Scientist: The target is an ATP-cone domain-containing protein, with this sequence: MPKTVIKKDGRKEPFIKEKIVVSAVKSGASVEVARDIAEKIEEHPKDEIKTLWIRKQVSDELKLHNPDWLKRWYSYDKNVKRLHKYGY

The starting antibody Fv, numbered sequentially along each chain, is: VH: QVQLQQSGAELVRPGTSVKVSCKASGYDFYYNDMEWIKQRPGQGLEWIGVILPYEDFTNYNEKFRVKATLTADKSSSTAYMQLSSLTSDDSAVYFCARWRDRYWGQGTLVTVSA VL: DIVMTQAAPSVPVTPGESVSISCRSSKSLEKEKGTNRLFWFLQRPGQSPQVLIYRASNRASGVPDRFSGSGSGTAFTLRISRVEAEDVGVYYCMQSLEQPYTFGSGTRLEIK

Co-folded model of the target and the binder:
């Protein structure tokens, strides 16, 4: 079960599933769907996971539900996460 | 469409090894977990383990840690399970699955007979 | 390992009626605040198992609303209303709280 996230530059931070929930909701998902996505990722058996892998999982799940959510997620990822407030 | 195509039935002798394949298509094989499940006749389901081809991560049910070896080949999008030192208790149907997403292989029957 | 118990090996039902299938765990499956790590599967004759219910009460995509899951902690129930012939098969519960994931022994639904 994830406890640590490894960033692209090698820094480590705690795994906080709520960052995934917020990112999914801001992309258009309902709270219920966003929670389902975050909990699926949380069930992964590996203790240390990479940001790239998390982002791939989130984007794939959003695409399966609604391709428009994926497009909004990319916009959010590009523009909002540069402020270091939300998600991964 | 997502498909998981498993190799055909195996009839093998005790003490030998067998390797079951699971060819994936229709999704990104490298970044997604593949899980293996055993079903013996008249008995329920047993989770064997998981492989994530990304970084070659594996985790096993301790019951199967010595019996089963999970591997993956990215270039062919194929997961493998090798069963070693076969006994009659290994006679079963074996599934590869992304079961949370409702994608299952068709199952591979392994029969261990003297 | 968490032991999953399905006490009834089979349950007979008349088409159109409702049936409940029970599952118990040796340990609470509640991870946090009402989240229970419990799946229900159906395996129809000659087919691979398929998820019906995840996290105790959420229907998987494409599953009819006559299937419902309930319960929490160590006791769970799958309810099937207006049973149809296509519902025949073996129903398994599985815990996903911790690896190794473990299944109940299964409950066969049989038409009377």
């Amino acid at each position: 079960m994830p406890k640590t996230v490894i960033k692209k530059d090698g820094r480590k931070e705690p795994f906080i599933k709520e960052k995934i929930v917020v990112s999914a909701v801001k992309s258009g998902a309902s709270v219920e769907v966003a929670r389902d996505i975050a909990e699926k990722i949380e069930e992964h058996p590996k203790d240390e996971i990479k940001t790239l892998w998390i982002r791939k999982q989130v984007s794939d799940e959003l695409k399966l539900h609604n391709p428009d959510w994926l497009k909004r997620w990319y916009s959010y990822d590009k523009n909002v996460k540069r402020l270091h407030k939300y998600g991964y | 469409q997502v498909q998981l195509q498993q190799s055909g039935a195996e009839l093998v002798r005790p003490g030998t090894s067998v390797k079951v394949s699971c060819k994936a298509s229709g999704y990104d094989f490298y970044y997604n977990d593949m899980e293996w499940i055993k079903q013996r006749p008249g008995q329920g389901l047993e989770w064997i383990g998981v492989i994530l081809p990304y970084e070659d991560f594996t985790n096993y049910n301790e019951k199967f840690r010595v019996k089963a070896t999970l591997t993956a080949d990215k270039s062919s999008s194929t997961a493998y399970m090798q069963l070693s030192s076969l006994t009659s208790d290994d006679s079963a149907v074996y599934f590869c699955a992304r079961w949370r997403d409702r994608y299952w292989g068709q199952g591979t029957l392994v029969t261990v007979s003297a | 390992d968490i032991v999953m118990t399905q006490a009834a090996p089979s349950v007979p039902v008349t088409p159109g009626e409702s049936v409940s299938i029970s599952c118990r765990s040796s340990k609470s499956l509640e991870k946090e605040k009402g989240t229970n790590r419990l799946f229900w599967f159906l395996q129809r004759p000659g087919q691979s198992p398929q998820v019906l219910i995840y996290r105790a009460s959420n229907r998987a995509s494409g599953v009819p609303d006559r299937f419902s899951g309930s319960g929490s902690g160590t006791a769970f129930t799958l309810r099937i209303s207006r049973v149809e012939a296509e519902d025949v098969g073996v129903y398994y519960c599985m815990q996903s709280l911790e690896q190794p994931y473990t299944f109940g022994s299964g409950t066969r639904l049989e038409i009377k």

Colleague: All the structures and binding outcomes here are computed predictions, not assay measurements.

Scientist: How would binding shift if the first trial introduces heavy-chain F57L+R100S?

Colleague: It is predicted to weaken greatly. In the starting design, F57 in CDR-H2 rests against the target's loop residues P45 and K46, and R100 in CDR-H3 forms a salt bridge with target E43. The variant gives up both ring and charge and cannot be placed reliably, so either loss could be responsible.

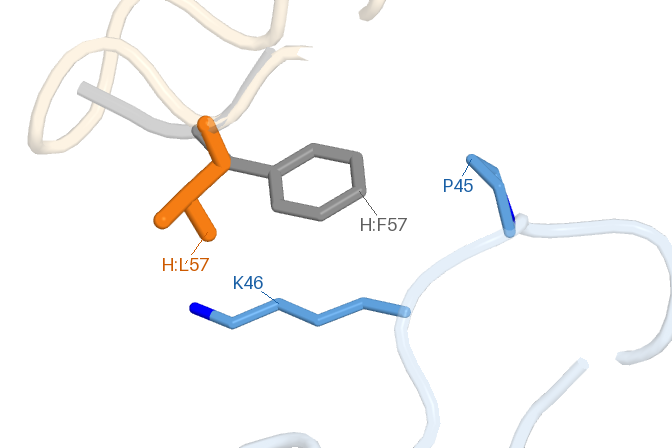
Heavy-chain F57L overlaid on the earlier pose beside target P45 and K46, with the old side chain gray, the new one orange and target residues blue. Here and below, any dashes link polar atoms that lie close in one sampled model; the text goes by what most predictions agree on, which may be fewer bonds.

Scientist: Could heavy-chain Y54F + light-chain S96T give a tighter hold?

Colleague: No, the predicted hold stays similar. Heavy-chain Y54 in CDR-H2 lies against target W53, and phenylalanine keeps that contact while reaching target K50 and L52, so the hydroxyl looks dispensable. Light-chain position 96 only grazes target E43 either way.

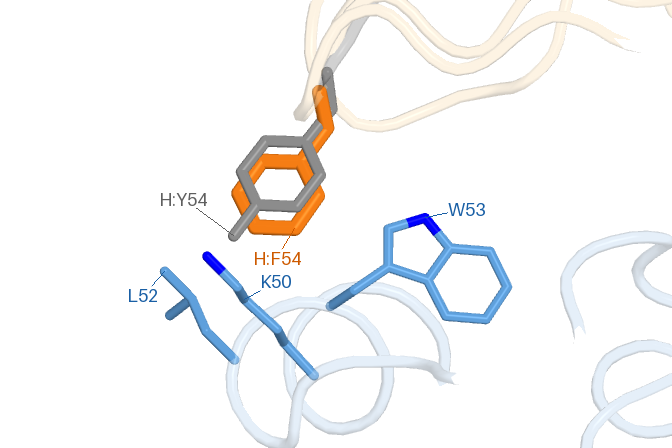
Heavy-chain Y54F with target K50, L52 and W53.

Scientist: With light-chain K31R, does the binder become less sticky?

Colleague: No, it is modelled as about equally sticky. This CDR-L1 lysine touches target M1 and E42, while arginine keeps only M1. Light-chain Y54 also loses its packing against target D36. The starting design remains the best design so far.

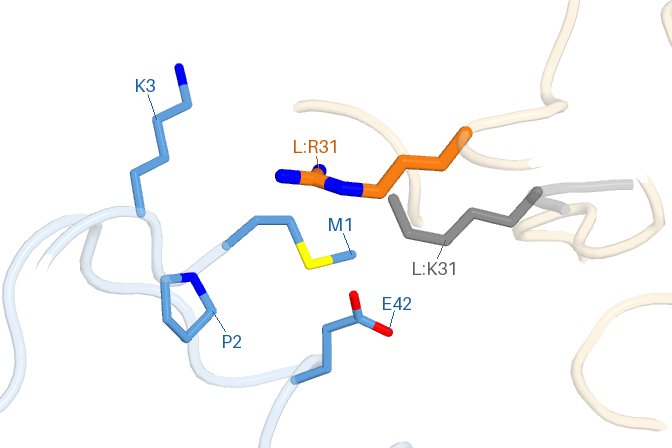
Light-chain K31R with target M1, P2, K3 and E42.

Scientist: What is your verdict on heavy-chain L52S+F57Y: a help, a hindrance or neither?

Colleague: Neither, by the prediction. Serine gives up the leucine's contact with target H44, and tyrosine keeps target K46 but not P45. Neighboring heavy-chain E55 shifts its packing from target K50 to K46 and loses its K50 salt bridge. CDR-H2 seems to tolerate a small residue at 52 and another aromatic at 57.

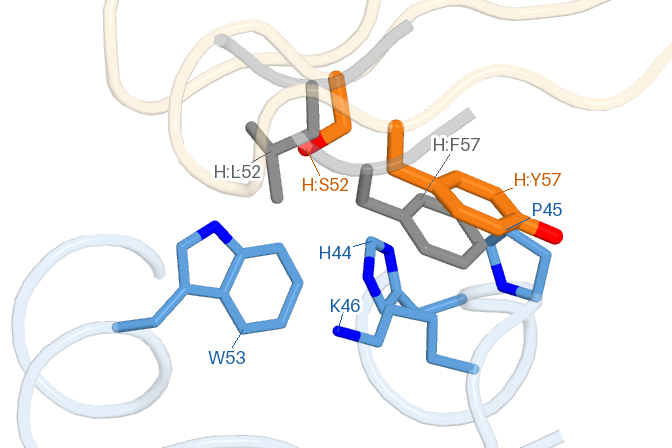
Heavy-chain L52S+F57Y with target H44, P45, K46 and W53.

Scientist: What would light-chain Q99L do to binding?

Colleague: It would probably strengthen it, making this the best design so far. The CDR-L3 glutamine hardly reaches target P45, whereas leucine settles against it, plausibly because a nonpolar side chain suits the proline ring. Heavy-chain N59 gains a hydrogen bond to the P45 backbone. Light-chain R55 gains a salt bridge to target E43, while heavy-chain R100 trades its own for a hydrogen bond to that residue's backbone.

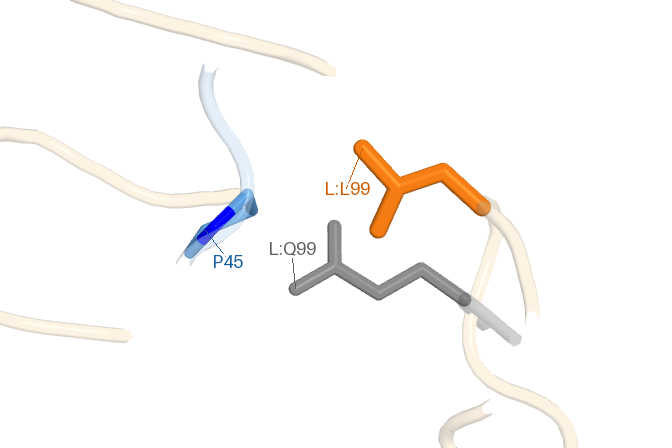
Light-chain Q99L with target P45.

Scientist: On that new background, could heavy-chain Y54F tighten the hold?

Colleague: No, the computed hold is much the same. The ring still meets target K50 and W53 and adds target L52, while light-chain R55 loses its salt bridge to target E39. Again the hydroxyl seems to matter little.

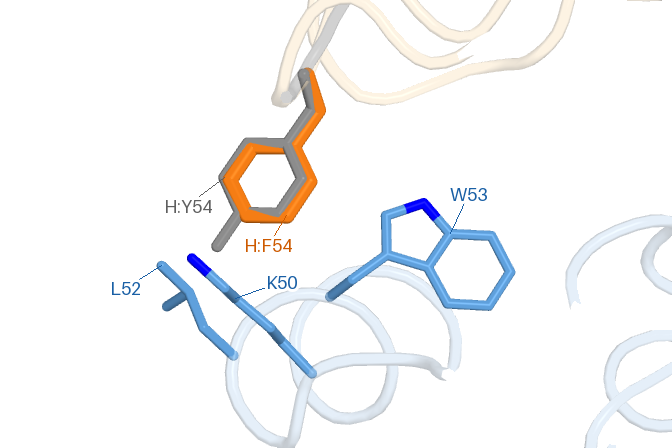
Heavy-chain Y54F with target K50, L52 and W53.

Scientist: Does heavy-chain Y31F make the binder less sticky?

Colleague: No, it should be about as sticky. This CDR-H1 residue leans on target K56 and hydrogen-bonds with target W53 and Q57. Those bonds involve backbone and survive removal of the hydroxyl, which probably explains the tolerance.

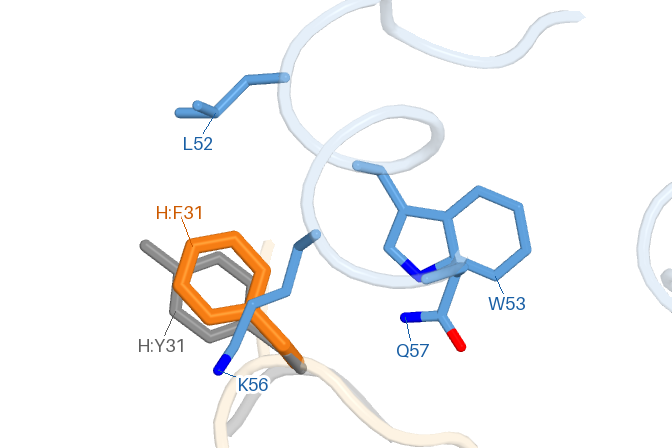
Heavy-chain Y31F with target L52, W53, K56 and Q57.

Scientist: Is light-chain L29V+K31H+T35V a help, a hindrance or neither?

Colleague: A predicted help, and it becomes the best design so far. In this background K31 only brushes target E42, but histidine hydrogen-bonds to it and nestles against both E42 and target M1. Valine at 35 gives up threonine's hydrogen bond to target E39, and position 29 has no lasting contact either way. Light-chain R37 no longer sits near the like-charged target K17, and its salt bridge to target E43 gives way to one from heavy-chain R100. The histidine is a plausible contributor, but these CDR-L1 mutations are not separated.

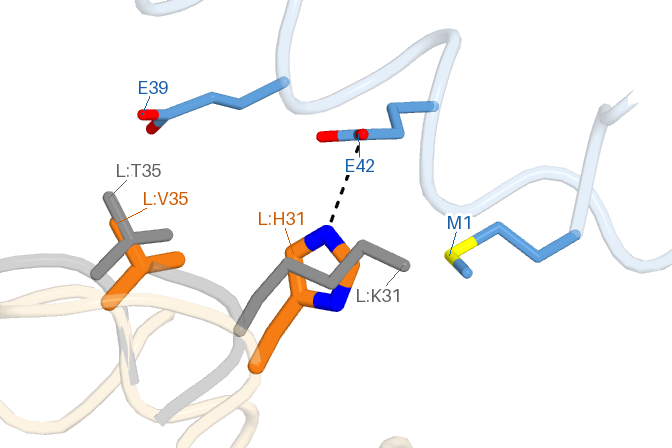
Light-chain K31H+T35V with target M1, E39 and E42.

Scientist: How would binding change with heavy-chain L52Y + light-chain Y54F?

Colleague: It would likely weaken sharply. Heavy-chain L52 touches target W53, and tyrosine adds a hydrogen bond there and contact with target H44, but heavy-chain D33 loses its hydrogen bond to H44. Light-chain Y54, a framework residue, loses its hydrogen bond and most of its contact with target D36. Crowding near H44, the missing hydroxyl, or both could explain the drop.

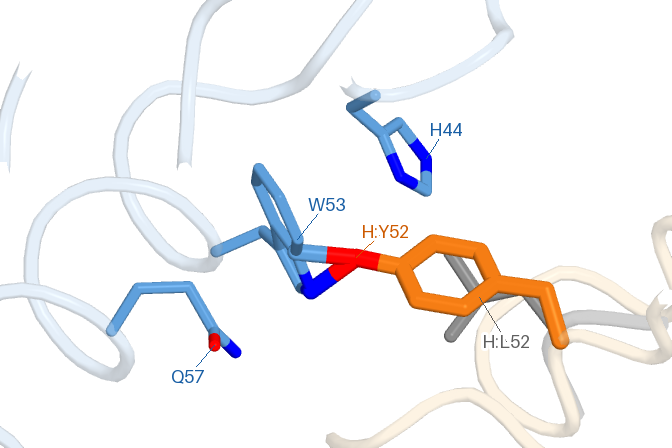
Heavy-chain L52Y with target H44, W53 and Q57.

Scientist: Could heavy-chain Y31F+D33P+Y54F improve the grip?

Colleague: No, the predicted grip stays similar. Both phenylalanines keep the tyrosines' contacts and add target L52. Proline cannot make the aspartate's hydrogen bond to target H44, but heavy-chain W99 now lies against target E43, H44 and P45. Heavy-chain R100 and D101 lose their salt bridges to target E43 and K40, respectively, so gains and losses may cancel.

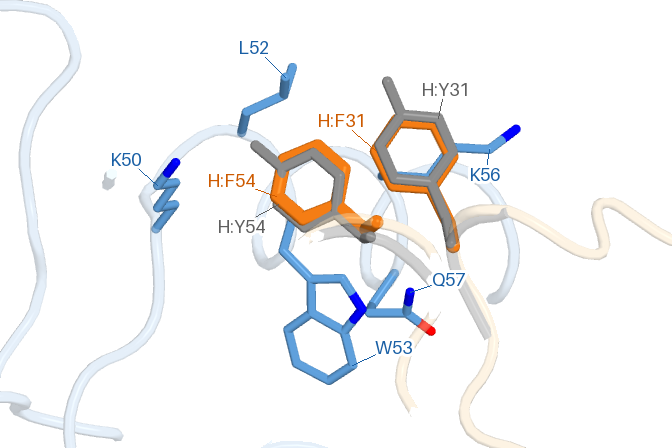
Heavy-chain Y31F+Y54F with target K50, L52, W53, K56 and Q57.

Scientist: With light-chain E32Y+F39Q+R55N, does the binder become less sticky?

Colleague: Yes, it is predicted to be far less sticky, with no dependable binding position. R55 in CDR-L2 forms salt bridges with target D36, E39 and E43, an acidic helix face that neutral asparagine cannot complement as well. That is a likely cause, though the variant also removes E32's salt bridge to target K17 and the F39 ring at the edge of target E43.

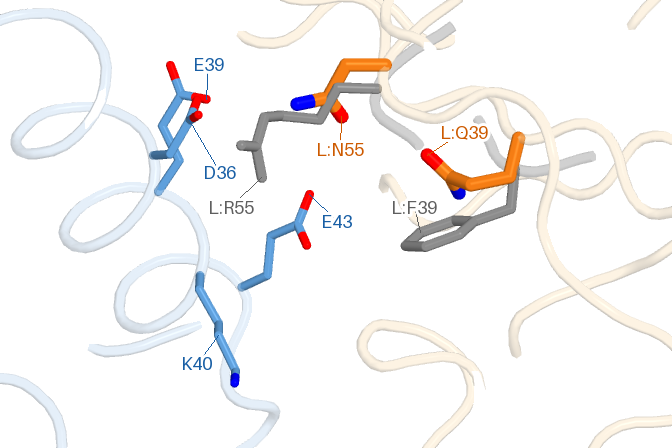
Light-chain F39Q+R55N with target D36, E39, K40 and E43.

Scientist: What is the verdict on heavy-chain Y31W+Y54F + light-chain H31M?

Colleague: Neither help nor hindrance, as modelled. Tryptophan preserves the tyrosine's contacts and adds target L52, and phenylalanine stays against target K50 and W53. Methionine still covers target M1 and E42 without histidine's hydrogen bond, while light-chain R37 regains its salt bridge to target E43. Packing at light-chain 31 may therefore matter more than that hydrogen bond.

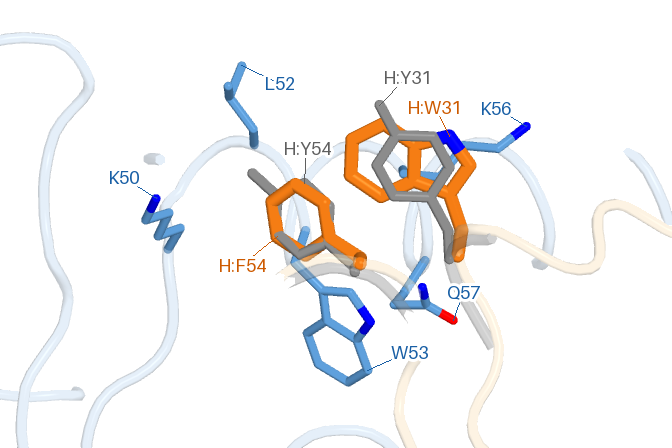
Heavy-chain Y31W+Y54F with target K50, L52, W53, K56 and Q57.

Scientist: How would binding respond to heavy-chain F57L + light-chain V35M+Y54N?

Colleague: It would probably become much weaker. The binder sits differently, with heavy-chain 57 against target V22, V25 and K26 instead of P45 and K46. Light-chain 54 loses target D36, and light-chain 35 loses its faint touch on target E39. Both F57L and replacing light-chain Y54 appear in earlier poor variants, so neither can be singled out.

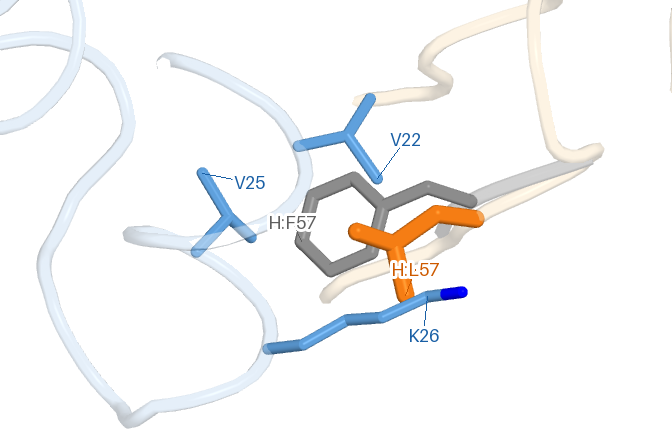
Heavy-chain F57L in superimposed designs, with target V22, V25 and K26.

Scientist: Could heavy-chain N32L + light-chain Y54W+L99Y give a firmer hold?

Colleague: No, a far looser hold is expected, again in a different orientation. Light-chain 99 leaves target P45 for V25, S30 and V31, hydrogen-bonding to the V31 backbone. Light-chain 54 loses target D36, and heavy-chain 32 loses its slight contact with target Q57. The larger rings may not fit the original site, though the contacts do not show which mutation drives the move.

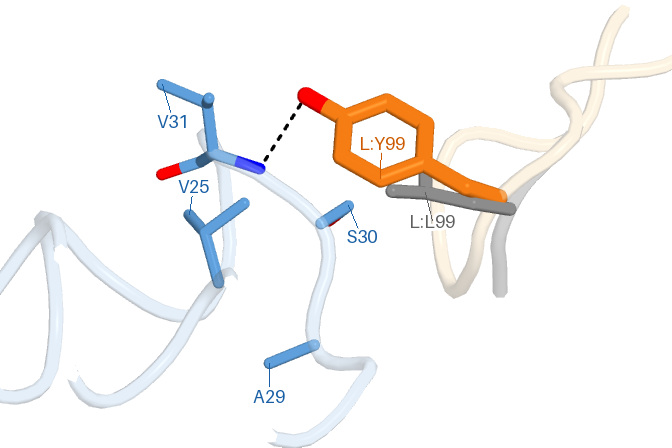
Light-chain L99Y in superimposed designs, with target V25, A29, S30 and V31.

Scientist: Does heavy-chain D33P+L52A leave the binder less sticky?

Colleague: No, it is predicted to be stickier, and both mutations are kept. D33's hydrogen bond to target H44 and heavy-chain L52's contact with target W53 go, and the new residues merely skim H44. Heavy-chain E55 gains a backbone hydrogen bond with target K46 and shifts its packing from target K50 to I49. Heavy-chain W99 gains contact with target E43, although heavy-chain R100 and D101 lose their salt bridges. The compact pair may let neighbors settle closer. Earlier variants with D33P or a small residue at 52 make little difference, so the combination may matter.

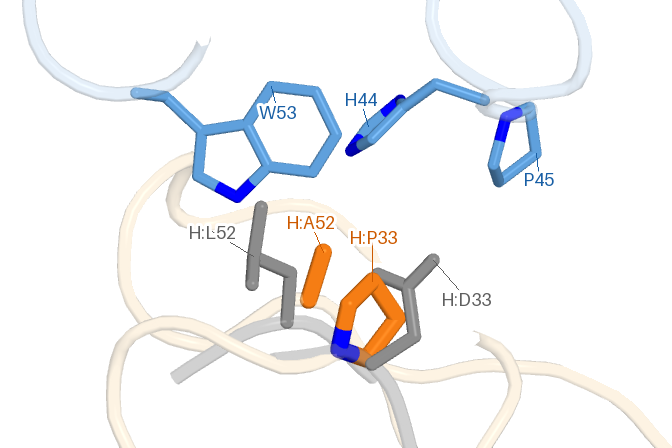
Heavy-chain D33P+L52A with target H44, P45 and W53.

Scientist: Which design is best overall?

Colleague: That last one, carrying heavy-chain D33P+L52A and light-chain L29V+K31H+T35V+Q99L. It is predicted to bind far better than the start, with a confidently modelled interface. Its sequence is: VH: QVQLQQSGAELVRPGTSVKVSCKASGYDFYYNPMEWIKQRPGQGLEWIGVIAPYEDFTNYNEKFRVKATLTADKSSSTAYMQLSSLTSDDSAVYFCARWRDRYWGQGTLVTVSA VL: DIVMTQAAPSVPVTPGESVSISCRSSKSVEHEKGVNRLFWFLQRPGQSPQVLIYRASNRASGVPDRFSGSGSGTAFTLRISRVEAEDVGVYYCMQSLELPYTFGSGTRLEIK

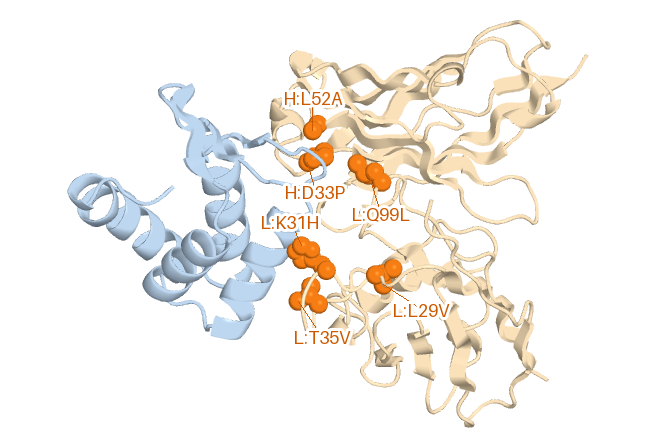
The final complex, with the target pale blue, the binder pale orange and side chains that differ from the start as orange spheres.

Scientist: So what does this target want from a binder?

Colleague: The predictions favor nonpolar cover around target P45, from light-chain L99 and heavy-chain V50, F57 and W99, with compact residues at heavy-chain 33 and 52. Along the target helix bearing W53 and K56, they favor aromatics at heavy-chain 31 and 54, neither needing a hydroxyl, and heavy-chain D28 pairs with K56.

The target's acidic D36, E39, E42 and E43 suit light-chain R37 and R55, with light-chain Y54 hydrogen-bonding to D36. Light-chain 31 favors a residue that lies against target M1 and E42, such as histidine or methionine.

The predictions argue against replacing light-chain Y54 or R55, losing the ring at heavy-chain 57, or putting tyrosine at heavy-chain 52 or light-chain 99. Each of those changes appears only alongside other mutations, so its individual cost remains uncertain.